Designing a minibinder against a fimbrial adhesion domain

The target was a fimbrial-type adhesion domain-containing protein from Gammaproteobacteria, and the binder was a 72-residue minibinder.

Target sequence: MKKAIVASVLLAVFSGASYAENSATPAATDQGHGVIKFIGAIVDAPCSIAPESVDQTINMGQISNSVLEHQGEGPLRPFDIHLEGCSLDTAKTAAITFNGIPDDTEKKHLAINGFAKGAAIAMISQLDGSEVVLGTPTKAATLVEGDNHLKFGAKLVSNIKAGDGGKAIPGEFSATTDFIMTYQ

Starting binder: PSEKELIEKVKEYLGKAFEGRELKFEYDPEKREMEVFLKKKGEWELVAIIKFDKDGEIIPDGSQMYPVNLND

The site covered the target's strand from D178 to Q184, the strand residues T97 and N99, and surrounding loops that included V43 to P46, T90, K107, G135 and T176. Every structure and every effect on binding described here came from computation, not experiment. All mutations were in the binder, and each variant was built on and compared with the current lead, initially the starting design.

1. The first variant combined K16R and E45L. Loop residue K16 made a backbone hydrogen bond with target G135, while strand residue E45 sat near the like-charged target D44. Checked in silico, the pair looked like a binder upgrade and became the current lead. R16 kept the backbone bond, L45 brushed D44, and binder K40 gained a salt bridge to that aspartate. Relief of charge repulsion was a plausible reason, though neither mutation was tested alone.

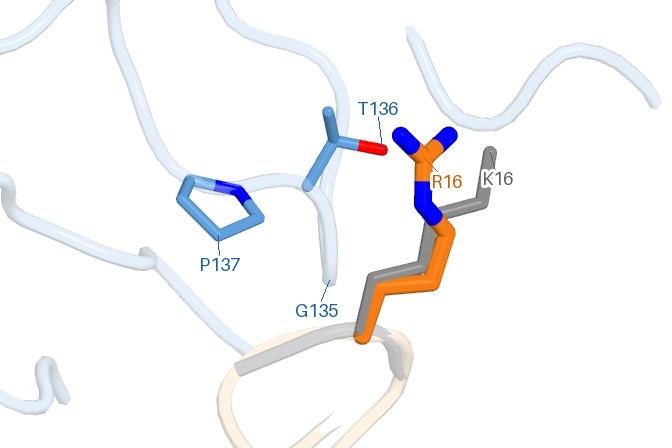
K16R near target G135, T136 and P137, with the old side chain gray, the new one orange and target residues blue. Dashes in these pictures mark polar contacts in a single prediction; the description keeps to bonds found in a majority of the models.

2. Next came R16K, L45K and D61A. R16 bonded to the backbone of target G135, L45 grazed target D44, and loop residue D61 rested against target T176. With these mutations, the binder was expected to bind far less tightly, and it could not be placed reliably. Lysine had already worked at position 16 in the starting model, so suspicion fell on the other two, even though K45 might have seemed a natural partner for D44.

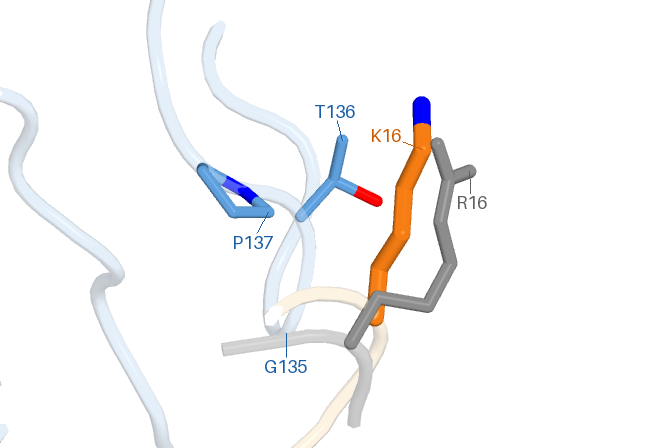
R16K near target G135, T136 and P137, overlaid on the earlier design's pose.

3. D61Q and V68N altered two loop residues: D61 lay against target T176, and V68 made backbone hydrogen bonds with target M181 and Y183. The computed verdict for binding was severe impairment, with no trustworthy pose. Valine favors an extended backbone more than asparagine does, so V68N may have loosened this strand-like pairing, though D61Q could also have contributed.

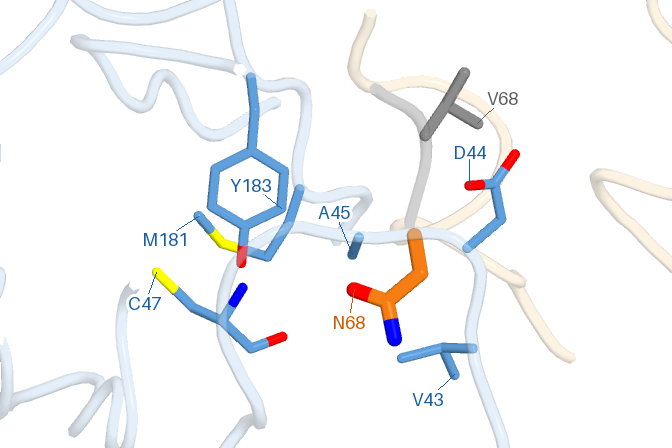
V68N among target V43, A45, M181 and Y183, overlaid on the earlier design's pose.

4. E12K was paired with R21Y. E12, in the first helix, formed a salt bridge with target K107, and loop residue R21 just reached target Q184. With both introduced, predicted affinity fell sharply and the binder's position became uncertain. Putting a lysine opposite K107 could have turned attraction into repulsion, but the tyrosine's share was unknown.

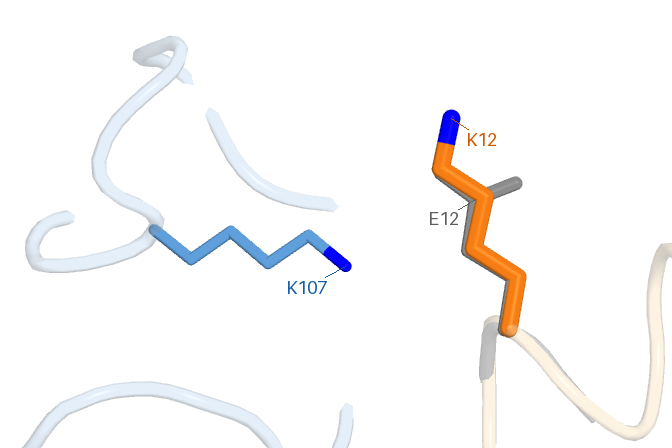
E12K beside target K107, overlaid on the earlier design's pose.

5. This variant carried Y13P and S63A. Helix residue Y13 lay across target N99, G100 and D178 and hydrogen-bonded to D178, which loop residue S63 touched lightly. The interface was predicted to bind far worse, and no dependable complex emerged. Proline removed both the ring and the hydroxyl and tends to disrupt helices, making it the likelier cause.

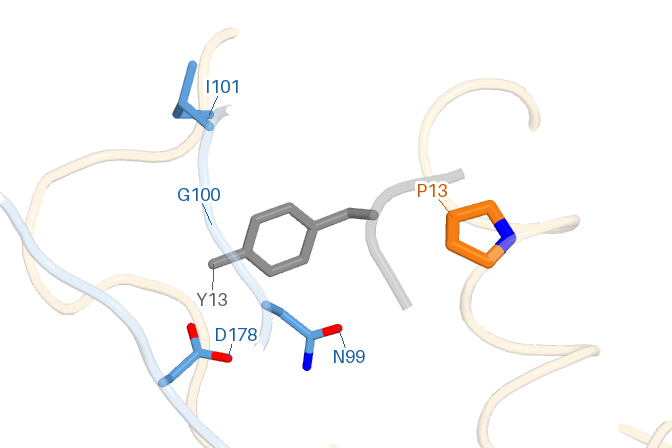
Y13P near target N99, G100 and D178, overlaid on the earlier design's pose.

6. E12L, R16M and P67L came together. E12 paired with target K107, R16 bonded to the backbone of target G135, and loop residue P67 nestled against target V43 and A45. In silico, this looked like a major downgrade, with the binding mode left in doubt. Losing a salt bridge or proline's backbone rigidity could each have mattered.

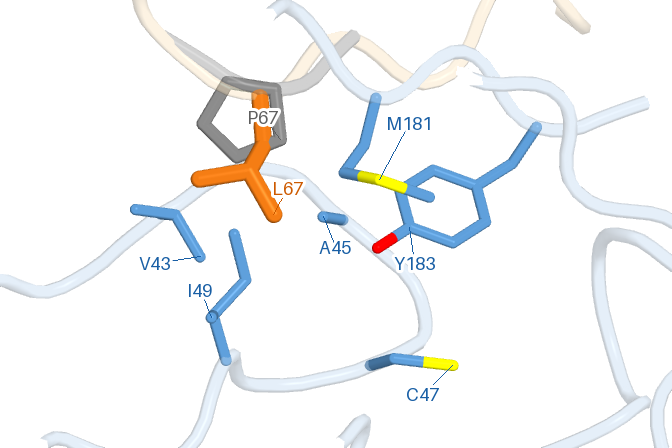
P67L among target V43, A45, I49, M181 and Y183.

7. F18Y and M65F changed two hydrophobic contacts. Loop residue F18 leaned on target I180, and strand residue M65 covered target D178, F179 and I180. With this pair, the binder was expected to bind more tightly, and it became the current lead. Y18 stayed on I180, while F65 contacted D178 and I180 but no longer F179. Binder A17 now also reached I180, P67 reached target M181, and N69 gained a hydrogen bond to the backbone of target T90. The two rings may have seated the binder more snugly along the strand, though their effects could not be separated.

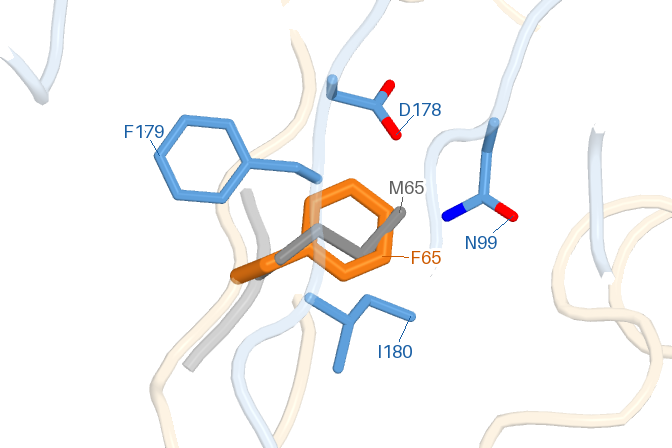
M65F beside target N99, D178, F179 and I180.

8. E43K was combined with D61G. Binder strand residue E43 had no consistent target contact, and D61 by now only skimmed target T176. The predicted verdict was heavy impairment, without a credible pose. Such sparse contacts did not explain the loss or show which mutation caused it.

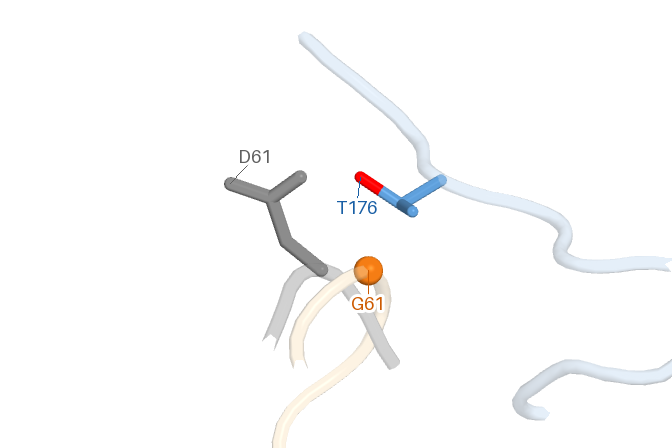
D61G near target T176, overlaid on the earlier design's pose.

9. The next mutations were S63T and F65K. S63 grazed target D178, and F65 lay over target D178 and I180. With them introduced, computed affinity fell. K65 formed a salt bridge with D178 and still contacted I180, but T63 made no lasting contact and binder P60 lost its hold on target T176. The new charge pair apparently did not make up for the lost ring and the looser loop.

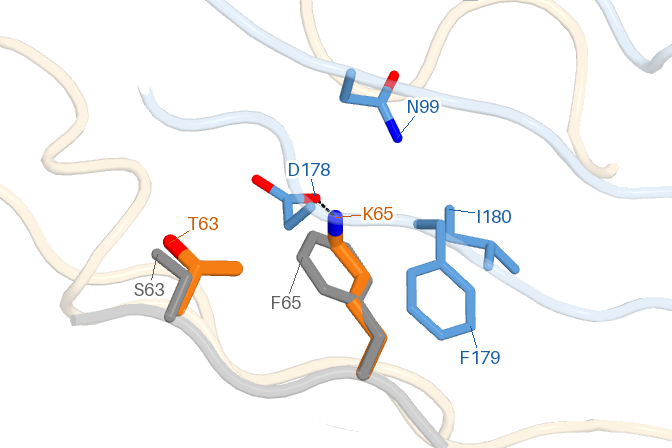
F65K and S63T near target N99, D178, F179 and I180.

10. D61G, S63N and Q64I reworked one short stretch. D61 and S63 lightly touched target T176 and D178, respectively, while strand residue Q64 had no regular partner on the target. This variant's interface was predicted to bind better, making it the current lead. The G61 backbone and N63 both hydrogen-bonded to D178, and I64 stayed out of contact. Swapping an acid for flexible glycine may have let the loop approach D178 and donate hydrogen bonds. D61G had also been in variant 8, so its effect depended on context, or E43K had caused that loss.

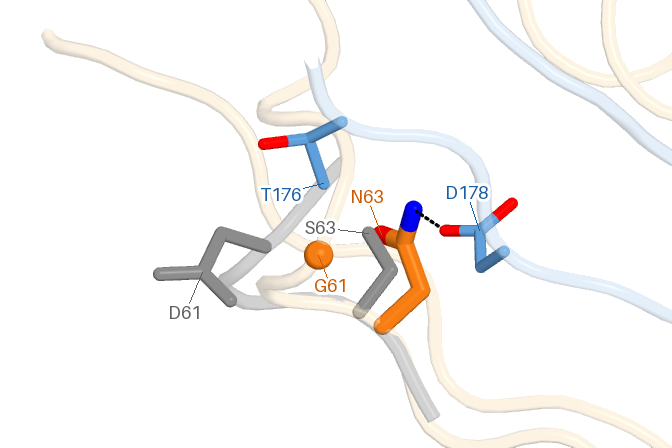
D61G and S63N beside target T176 and D178.

11. Y18K, P60S and L70A changed three loop positions. Y18 contacted target I180, P60 sat against target I101 and T176, and L70 lay on target T182 and Q184 while bonding to the backbone of Y183. Checked in silico, the set looked like a steep downgrade, and the binder found no convincing placement. Each mutation reduced nonpolar surface at a contact, so the damage may have been shared.

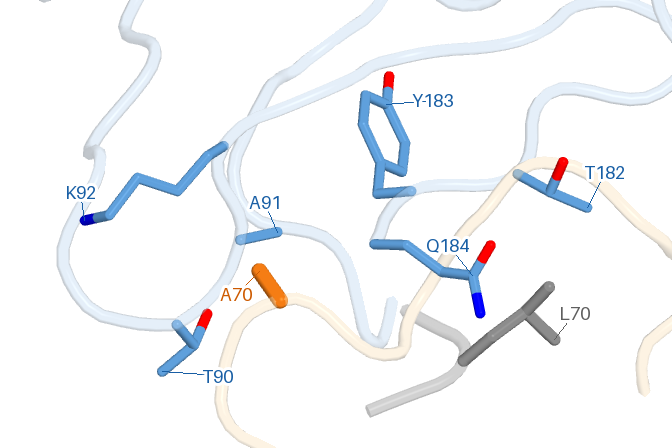
L70A near target T90, T182, Y183 and Q184, overlaid on the earlier design's pose.

12. N63T came with L70F. N63 hydrogen-bonded to target D178, and L70 ran along target T182 to Q184. The binder was expected to bind much less tightly, and its pose was unreliable. The shorter threonine may not have reached D178, consistent with variant 9, or phenylalanine may have fitted the leucine's place poorly.

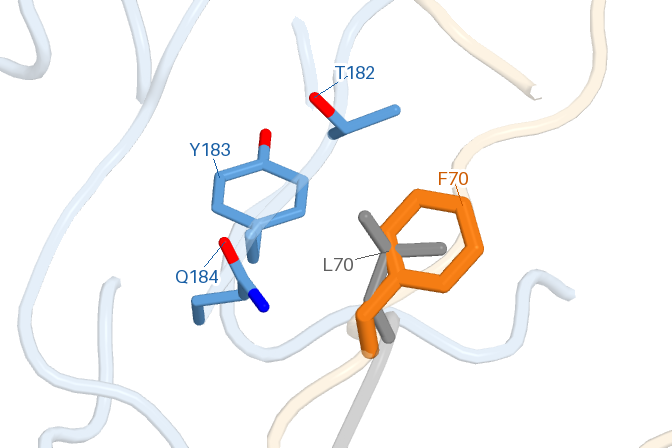
L70F beside target T182, Y183 and Q184, overlaid on the earlier design's pose.

13. This variant paired E12D with V68R. E12 now only brushed target K107, while V68 retained its backbone bonds to target M181 and Y183. The computed verdict was strong impairment, with no well-defined complex. As in variant 3, replacing the valine may have disturbed the backbone pairing, although aspartate could also have weakened the first helix.

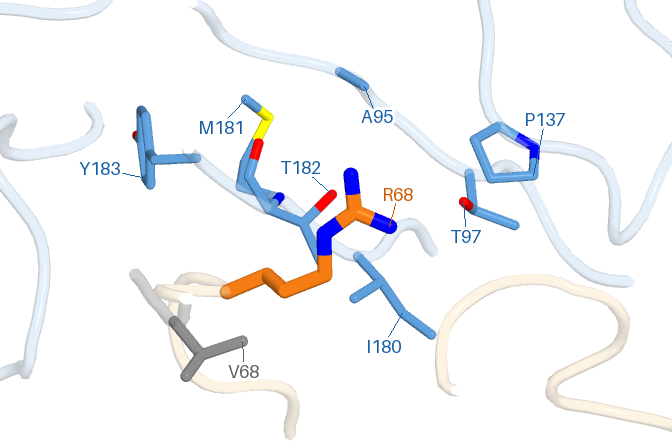
V68R among target T97, P137 and I180 to Y183, overlaid on the earlier design's pose.

14. G15N, A17M and P67N all fell in loops. G15 skimmed target G135, A17 fitted against target T97 and I180, and P67 contacted target V43, A45 and M181. With the three introduced, predicted affinity dropped steeply and the pose was doubtful. Larger residues may have crowded positions 15 and 17, while asparagine offered a polar group to P67's nonpolar neighbors.

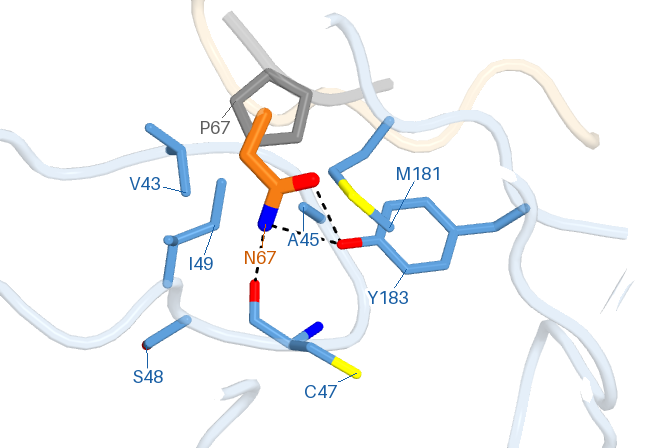
P67N among target V43, A45, I49, M181 and Y183.

15. G15Q was tried with Y18F. G15 lay just within reach of target G135, and Y18 rested on target I180. The interface was modelled to bind far worse, with no secure placement. Phenylalanine had contacted I180 in earlier leads, which pointed to the loss of glycine, perhaps because the loop needed its backbone freedom.

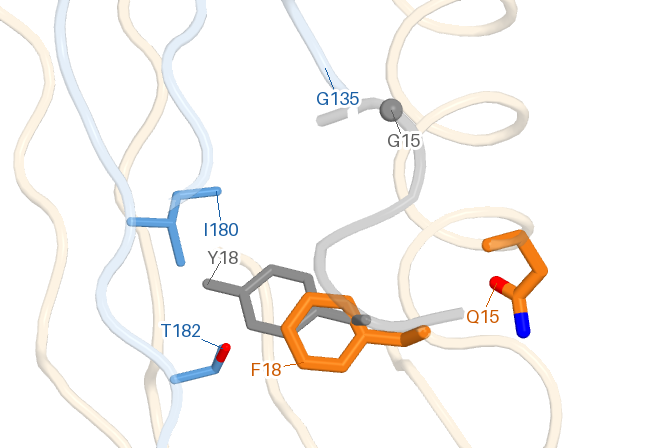
Y18F and G15Q near target G135, I180 and T182, overlaid on the earlier design's pose.

16. E12P, G15M and Y18F changed the first helix and the following loop. E12 and G15 grazed target K107 and G135, respectively, and Y18 lay against target I180. In silico, the combination looked like a large downgrade. P12 only brushed target N99, K107 and G135, M15 had no stable contact, and F18 shifted to target T182. Binder Y13 lost its contacts with target G100 and D178, including the hydrogen bond. A helix proline and the missing glycine may together have displaced this segment.

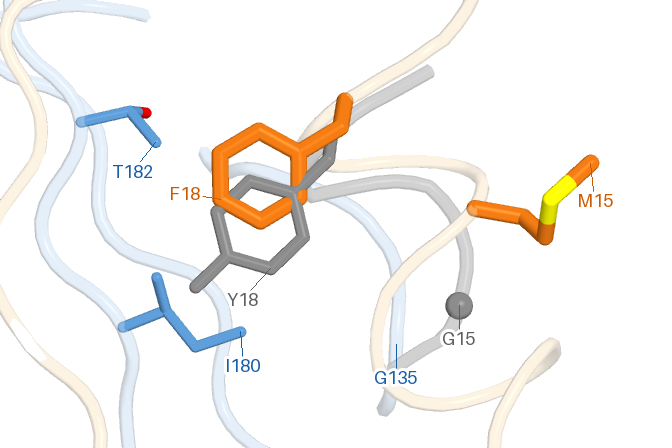
Y18F and G15M near target G135, I180 and T182.

The best design was variant 10, which carried K16R, E45L, F18Y, M65F, D61G, S63N and Q64I. It was predicted to bind far better than the start, with a confidently modelled interface.

Final binder: PSEKELIEKVKEYLGRAYEGRELKFEYDPEKREMEVFLKKKGEWLLVAIIKFDKDGEIIPGGNIFYPVNLND

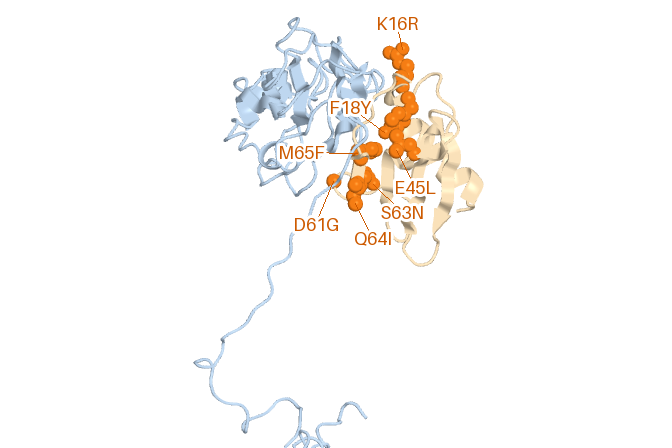
The final complex, with the target pale blue, the binder pale orange and side chains that differ from the start as orange spheres.

The predictions favored a binder that followed the target's D178 to Q184 strand. Target D178 suited hydrogen-bond donors, supplied by Y13, N63 and the G61 backbone, while target I180 suited a cover of aromatic rings at 18 and 65 beside a small A17. In the binder's tail, V68 and L70 paired with the strand's backbone, P67 met the nonpolar target residues V43, A45 and M181, and N69 and N71 hydrogen-bonded to target T90. Binder P60 covered target I101 and T176. Near target D44, the favored arrangement was a neutral residue at binder position 45, with K40 providing the opposite charge.

Because mutations always came in groups, the warnings were less certain. The predictions argued against an acid facing target D44, a lysine facing target K107, proline in the first helix and lysine in place of F65, and against replacing G15, P67, V68 or L70.